Binding this site on a Paenibacillus aldo/keto reductase means satisfying two kinds of chemistry at once. Its strands and helices offer hydrophobic side chains to be covered, but among them lie backbone groups and polar residues that need new hydrogen-bond partners once water is displaced. The binder was an 84-residue miniprotein with five strands and a helix.

Target sequence: MIQTSLGNSNTKVSRLGLGCAPLSVSGRPDRSQAIAVIQAAFESGISLFDTANTYCLDEHDLGHNEHLLQEALSGYSSDDYLIITKGGLARPNGTWICDGKPHSLRAACEHSLLTLQREYHPMYILHAPDPDVPFEESVGELIRLQNEGEILHLGLSNVSVAQCQQALNMTTISCIQNRLHLYDRHSDDVLRW

Starting binder sequence: GKYEDLTKMLLLDEDGNLVPIYFILFRDPDDPNTFFIIAAVEDEDGKITALEIVLIVDDDGNYTVKSTELDFDNFDEFEDWLKS

The predicted pose of the binder on its target:
């Protein structure tokens, strides 16, 4: 399996990961099917699993994808895989909105720890910047969680180059995750940066 | 292509280099029991052997696996294929 190291850690990860959202959003498979897919991916050499607290149907279903991963992977050695999760979005009535307030990020991070049955996140990602919250306040809370030992590595998603630079002035960022869309030339600029 | 609209991550490795990571899972829209996954290995010369893995999973979670081996001279060629 193609592998790389996460930052200065001894943790090795595959360069191909499983994007787990389809297992928990609308049109989701049965639970038994979802677990089989996750286990088959792991047994095929995938060691990096991408999830989020909001990979779910609505606000009453938060953590669904994270729970699937915890259930499917708990029988394997935790040294053999890494789960990446995220916070900063919300699912009111099944919609997608930003919620990057410091209190909300803290609650989301801690809820994800409980769902994943982990004492800390190896990697935690700000899912998207909330335009109604100063970016440094959202990042600042994640840094406090990191200093408290709940987060080891911080990542950013769906951010501009300027936001990346702003975060780098505040802390070490271990990953940038973006989706490329025809509308969003933003992601191209960040990836070239 | 079914893989063109994927999540891409740039991961900072131990040497300070940005390493692209792709997250893949595709569910066949015409057959909800069929899922596609990609696994890959890189040899010491930088050549990539990828497995396009098709899982056919029944309602009870029993599955069969079919795979197709794909070979690329380097990661850039694999990446181009993945995006095509």
């Amino acid at each position: 399996m193609i592998q790389t190291s996460l930052g200065n850690s001894n943790t090795k990860v595959s360069r191909l990961g499983l994007g787990c959202a389809p297992l928990s959003v609308s049109g989701r498979p049965d639970r038994s099917q979802a677990i089989a897919v996750i286990q088959a991916a792991f047994e095929s050499g995938i060691s990096l699993f991408d999830t989020a607290n909001t990979y779910c149907l609505d606000e009453h279903d938060l953590g669904h994808n994270e729970h699937l991963l915890q259930e499917a992977l708990s029988g394997y050695s935790s040294d053999d895989y890494l789960i990446i999760t995220k916070g900063g979005l919300a699912r009111p009535n099944g919609t997608w909105i930003c919620d990057g307030k410091p209190h909300s990020l803290r609650a989301a991070c801690e809820h994800s720890l409980l769902t994943l049955q982990r004492e800390y996140h190896p990697m935690y990602i700000l899912h998207a910047p909330d335009p109604d919250v100063p970016f440094e306040e959202s990042v600042g809370e994640l840094i406090r969680l990191q200093n408290e030992g709940e987060i080891l590595h911080l990542g950013l998603s769906n951010v501009s180059v300027a936001q990346c630079q702003q975060a780098l002035n505040m802390t070490t960022i271990s990953c940038i995750q973006n989706r490329l869309h025809l509308y969003d030339r933003h992601s191209d600029d960040v990836l070239r940066w | 292509g079914k893989y063109e609209d994927l999540t891409k991550m740039l991961l900072l490795d131990e040497d300070g280099n940005l390493v692209p990571i792709y997250f893949i899972l595709f569910r066949d829209p015409d057959d909800p029991n069929t899922f596609f996954i990609i696994a890959a290995v890189e040899d010491e010369d930088g050549k990539i052997t990828a497995l396009e893995i098709v899982l056919i999973v029944d309602d009870d979670g029993n599955y069969t696996v079919k795979s197709t081996e794909l070979d690329f001279d380097n990661f850039d060629e694999f990446e181009d294929w993945l995006k095509s």

All structures and outcomes here were computed by comparing predicted interfaces, and none was measured.

In the starting model, the binder's first strand paired with the target's backbone around residues 174 to 178, and its second strand ran along target residues 15 to 19. The later strands covered a target helix bearing Val37 and Ala40. Each candidate was made by substitutions in the best design so far, initially this starting binder.

For the p.Ala40Tyr variant, the interface was predicted to bind far worse. In the binder's third strand, Ala40 had made a backbone hydrogen bond with target Ile2 and rested against target Leu16. Tyrosine lost that bond and only grazed target Arg15 and Leu16. Contacts also changed along the first two strands, suggesting that the ring could not fit without disturbing its surroundings.

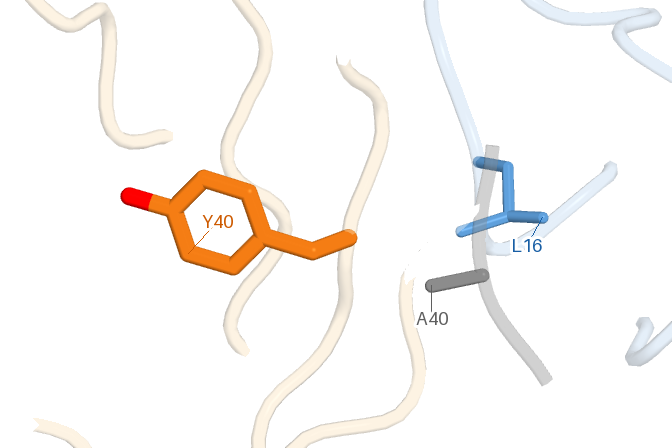
The p.Ala40Tyr site near target Leu16, with the old binder laid onto the new pose, the old side chain gray, the new one orange and the target blue. Dashes in these pictures mark polar contacts in a single prediction; some don't hold up in repeat predictions, and the text doesn't count them.

It seemed from the prediction that p.Ile21Asn + p.Ala40Phe bound far less strongly than the best design so far. In the second strand, Ile21 had touched target Arg15 and Leu48, whereas the polar asparagine kept only Arg15. Phenylalanine, like tyrosine, lost the bond to target Ile2. The two effects could not be separated, but a second setback with a ring at position 40 was consistent with limited room there.

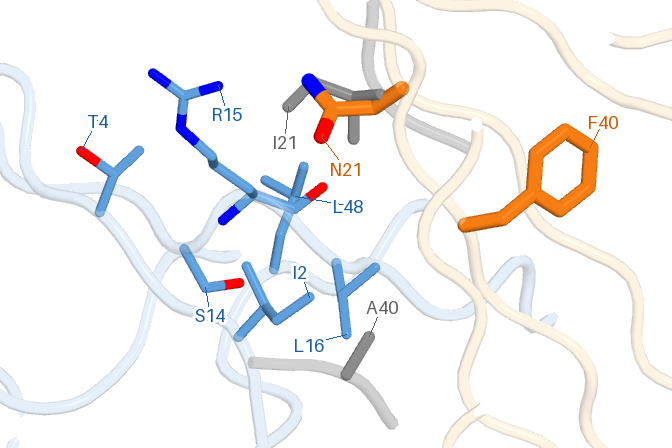
The p.Ile21Asn + p.Ala40Phe sites with target Ile2, Arg15, Leu16 and Leu48.

Carrying p.Arg27Ser, the modelled complex appeared less stable than that of the best design so far. From the second strand, Arg27 had hydrogen-bonded to the backbone of target Gly27 and lain against target Pro29. Serine made no lasting contact. Arginine offers both a long hydrocarbon stem and a hydrogen-bonding tip, and serine was probably too short to reach this loop.

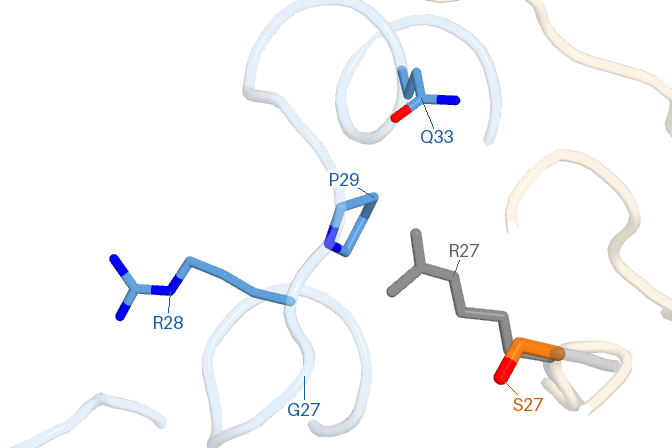
The p.Arg27Ser site with target Gly27, Arg28, Pro29 and Gln33.

With p.Asp60Glu, the binder was predicted to be on par with the best design so far. This loop residue only brushed target Ser32 in either form. Lengthening the side chain while keeping its charge evidently mattered little at the rim of the interface.

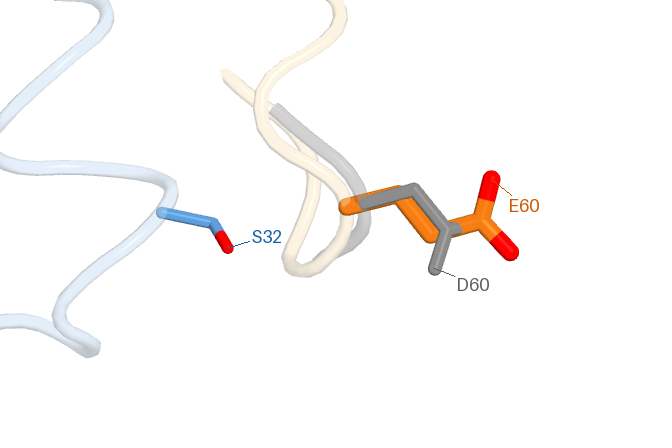
The p.Asp60Glu site beside target Ser32.

The p.Leu25Val variant's affinity was estimated to be close to that of the best design so far. Leu25, in the second strand, had covered target Leu18, Pro22, Leu23 and Val37, while the shorter valine reached only Leu18 and Pro22. Gains elsewhere, including a salt bridge from binder Lys8 to target Asp188, may have offset this, although some backbone bonds were also lost.

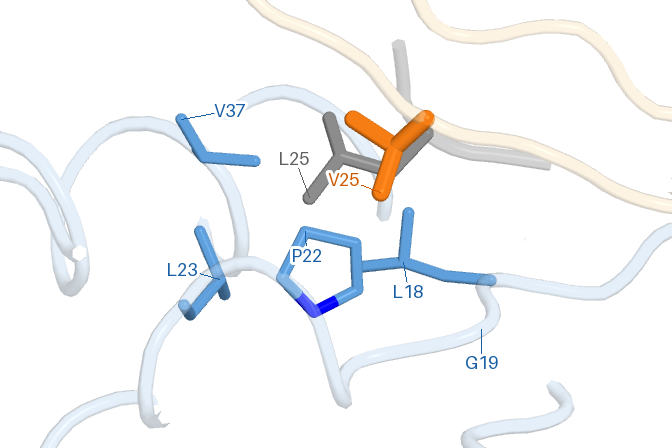
The p.Leu25Val site with target Leu18, Pro22, Leu23 and Val37.

For p.Phe35Ile + p.Val41Phe, the interface was predicted to bind no differently. Both positions lay in the third strand. Isoleucine kept Phe35's contact with target Val37 but gave up Pro29, while the new Phe41 traded target Met1 for Ile2, Arg15 and Leu16. A loss and a gain may have cancelled, or neither may have mattered much.

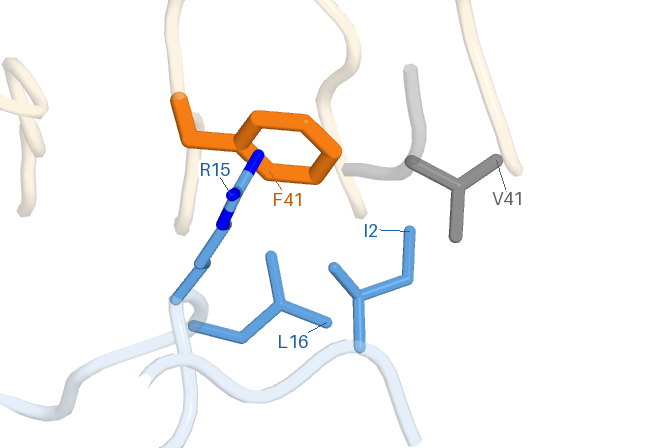
The p.Val41Phe site with target Ile2, Arg15 and Leu16, the old binder laid onto the new pose.

The p.Glu42Leu candidate seemed, in the model, to bind about as strongly as the best design so far. Glu42, also in the third strand, had leaned on target Ile2. Leucine found no stable partner, and the binder shifted its pose, making and breaking contacts elsewhere. The added hydrophobic surface presumably had nothing to cover.

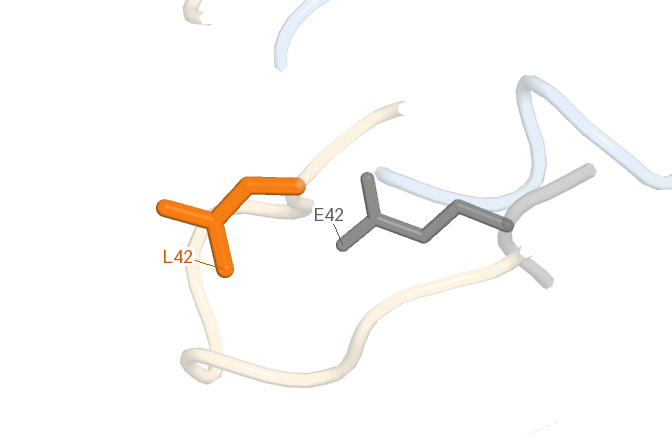
The p.Glu42Leu site, with the old binder laid onto the new pose and no target residue near enough to draw.

Carrying p.Met9Ser + p.Tyr63Gln, the predicted complex appeared less stable than that of the best design so far. Met9, in the first strand, had nestled against target Ile84, Cys175 and Gln177. Serine retained only Gln177, though it added a hydrogen bond to it. In the fifth strand, Tyr63 had covered target Ala36 and Ala40, whereas glutamine scarcely reached Ala36. Both substitutions removed nonpolar packing, so either could have been responsible.

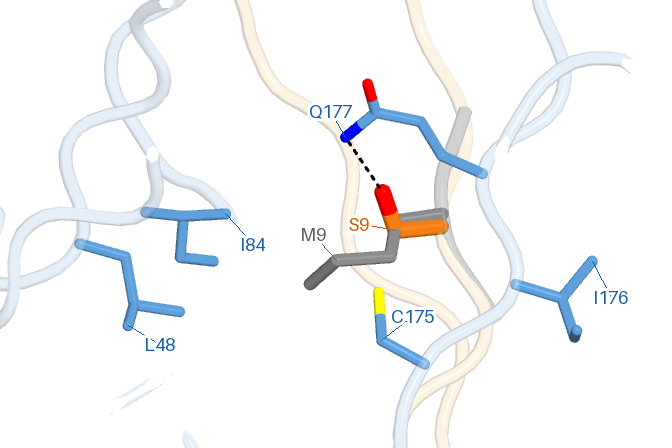
The p.Met9Ser site with target Ile84, Cys175 and Gln177.

With p.Phe23Tyr, the model indicated a far better binder than the best design so far. In the second strand, Phe23 had lain against target Gly17, Leu18, Leu48 and Asp50. Tyrosine kept most of this, exchanging Leu48 for Gly19, and formed hydrogen bonds to target Asp50 and Gln177. A phenyl ring cannot supply a conventional hydrogen bond to a carboxylate it covers, so the added hydroxyl plausibly satisfied polar groups in an otherwise greasy spot.

Binder Arg27 also gained bonds to target Arg28 and Gln33, while the second strand lost backbone bonds to target Arg15 and Gly17. This candidate became the best design so far, and Tyr23 was carried forward.

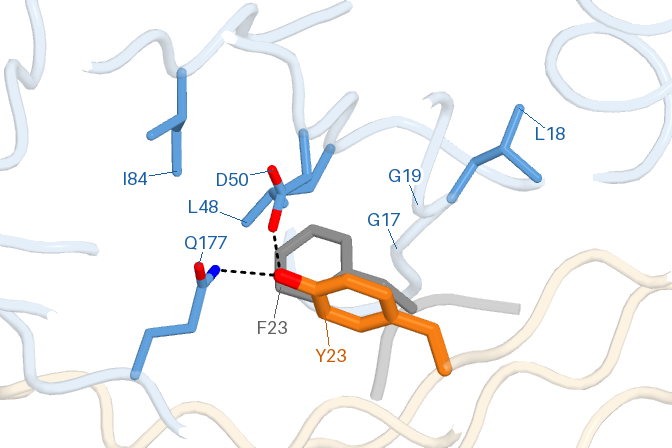
The p.Phe23Tyr site with target Gly17, Leu18, Gly19, Asp50 and Gln177.

The affinity of p.Glu4Gly was estimated to be near that of the best design so far. Glu4, in the binder's opening loop, had no persistent contact, and glycine merely skimmed target Leu180. Neighbouring Asp5 lost its salt bridge to target Arg179, apparently at little cost.

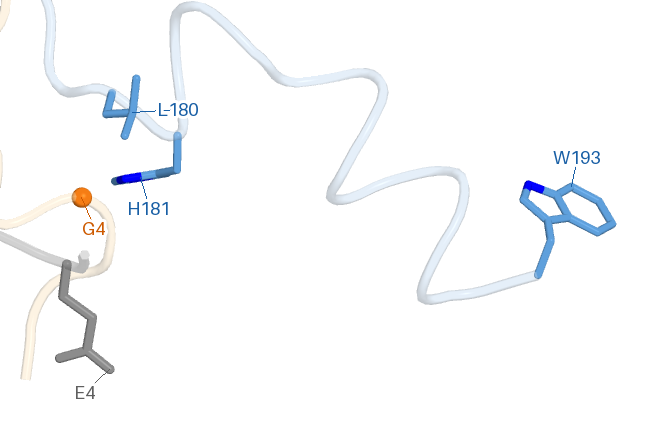
The p.Glu4Gly site with target Leu180, His181 and Trp193.

For p.Leu11Met, the computed interface bound no differently. This first-strand position exchanged a contact with target Ile2 for one with target Leu48. One flexible hydrophobic side chain seemed to serve as well as another of similar size.

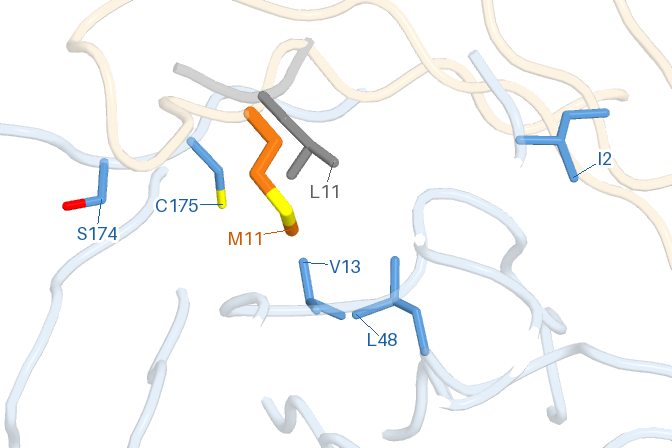
The p.Leu11Met site with target Ile2, Leu48 and Cys175.

It seemed that p.Met9Leu + p.Leu55Val would bind, by prediction, about as strongly as the best design so far. Leucine at position 9 kept target Cys175 and Gln177 but lost Ile84. Valine, in the fourth strand, kept target Ala40 but lost Val37. Unlike the earlier pair containing serine at position 9, these substitutions stayed hydrophobic, and new contacts from binder Ile37 and Val57 to the target helix may have compensated.

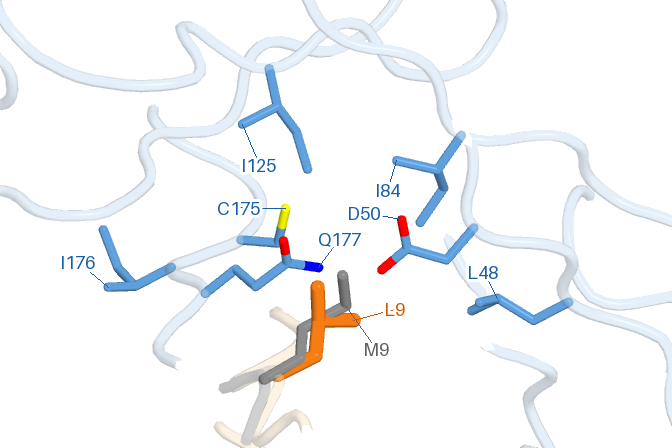
The p.Met9Leu site with target Ile84, Cys175 and Gln177.

Carrying p.Leu6Ile + p.Lys8Glu, the modelled complex appeared more stable than that of the best design so far. Both first-strand positions kept their backbone bonds, position 6 to target Leu180 and position 8 to target Asn178. Both still touched Leu180, and isoleucine lost leucine's contact with target Leu182. These contacts did not explain the gain. Replacing a positive charge with a negative one may have suited a target stretch containing Arg179 and Arg185, though no new salt bridge appeared. Both substitutions were carried forward.

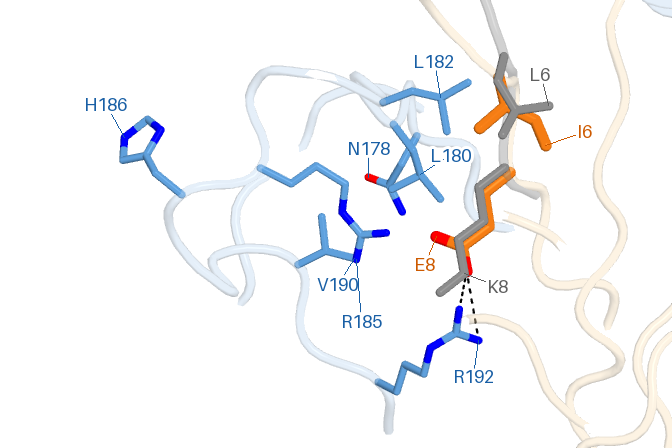
The p.Leu6Ile + p.Lys8Glu sites with target Asn178, Leu180, Leu182, Arg185 and Arg192.

With p.Ile6Leu, the binder was predicted to be level with the best design so far. The restored leucine held target Leu180 through backbone and side chain, just as isoleucine had. Because this reversion left Glu8 in place, it pointed to p.Lys8Glu as the main source of the preceding gain. Ile6 was retained.

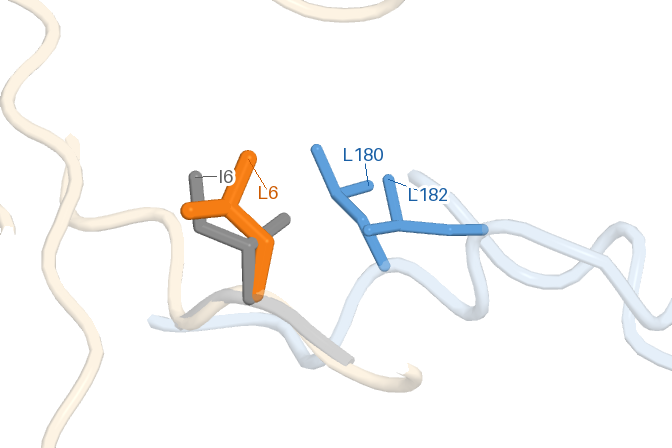
The p.Ile6Leu site with target Leu180 and Leu182.

The affinity of p.Asp59Asn + p.Lys83Asn was estimated to be similar to that of the best design so far. In a binder loop, Asn59 removed a negative charge from near target Asp30 but made only glancing contacts. In the binder's helix, Asn83 gave up lysine's hydrogen bond to the backbone of target Leu182 and most of its packing against Leu182 and Tyr183. Relief of repulsion may have balanced the lost contacts.

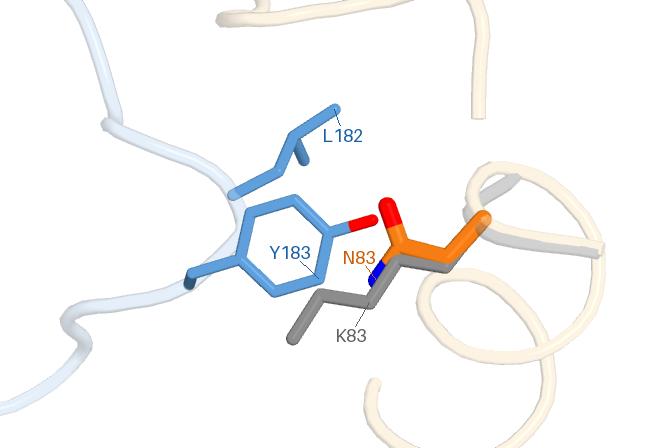
The p.Lys83Asn site with target Leu182 and Tyr183.

For p.Tyr3Trp + p.Leu11Tyr, the interface was predicted to bind worse. Position 3, in the opening loop, stayed only lightly in touch with target Leu182. Leu11 had sat loosely among target Leu6, Leu48, Ser174 and Cys175, whereas tyrosine lay against target Arg15 and Met123, and binder Val41 lost its own contact with Arg15. The rigid ring may have fitted less easily than leucine or methionine, but its effect was not isolated.

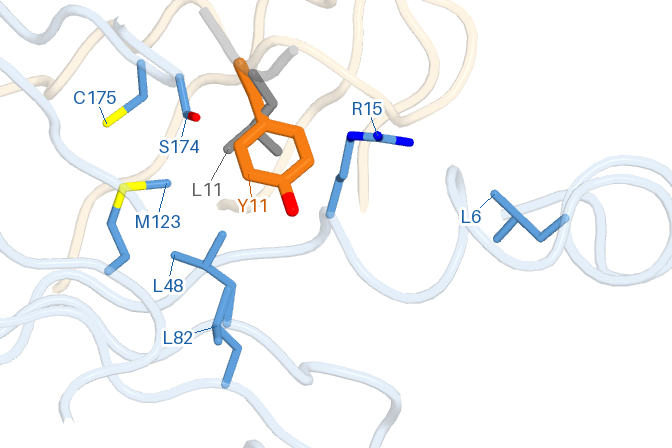
The p.Leu11Tyr site with target Leu6, Arg15, Leu48 and Met123.

The p.Asp5Ser variant seemed, as modelled, to bind about as strongly as the best design so far. In the first strand, Asp5 had rested on target Arg179 and hydrogen-bonded to target His181. Serine touched both and bonded to Arg179 instead, suggesting that a small polar group sufficed without a charge.

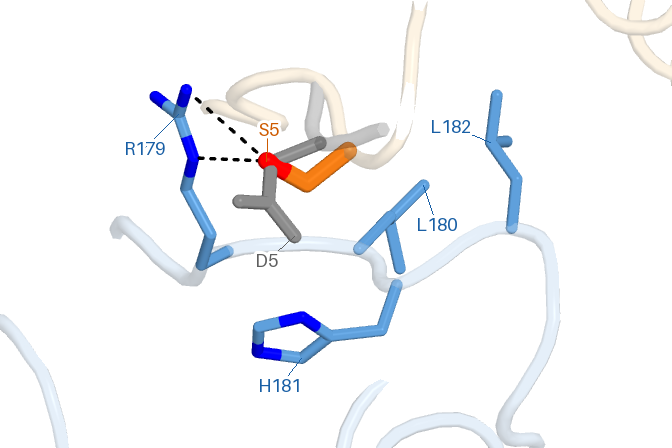
The p.Asp5Ser site with target Arg179 and His181.

The best design overall carried p.Leu6Ile + p.Lys8Glu + p.Phe23Tyr. It was predicted to bind far better than the starting design, with a confidently modelled interface.

Final binder sequence: GKYEDITEMLLLDEDGNLVPIYYILFRDPDDPNTFFIIAAVEDEDGKITALEIVLIVDDDGNYTVKSTELDFDNFDEFEDWLKS

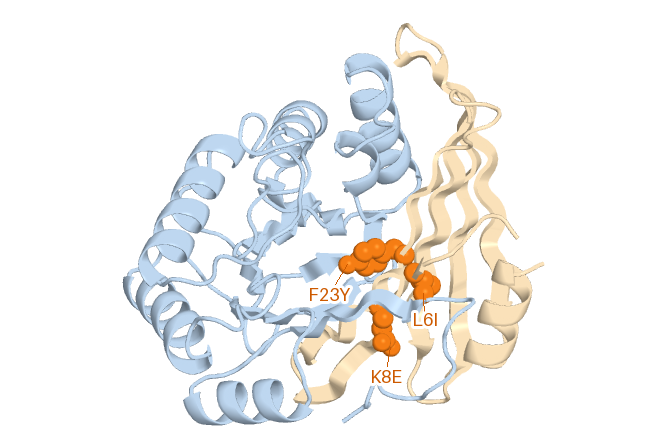
The final complex, with the target pale blue, the binder pale orange and the side chains that differ from the start as orange spheres.

For this target, the predictions favored a binder whose first strand paired, through positions 6, 8, 10 and 12, with the backbone of target residues 174 to 180. The clearest side-chain preference was tyrosine at binder position 23, combining ring packing with hydrogen bonds to target Asp50 and Gln177. The models also preferred the reach of arginine at position 27, toward the target loop at residues 27 to 29, and probably glutamate over lysine at position 8.

Hydrophobic side chains at binder positions 6, 9, 25, 35 and 55 supplied packing, with some latitude in shape, while the variations tried at 4, 5, 42 and 60 made little difference. The predictions argued against an aromatic ring at position 40 and a short side chain at 27. Less certainly, since these came from paired substitutions, they also disfavored a ring at 11 and polar replacements for the packing residues at 9 and 63.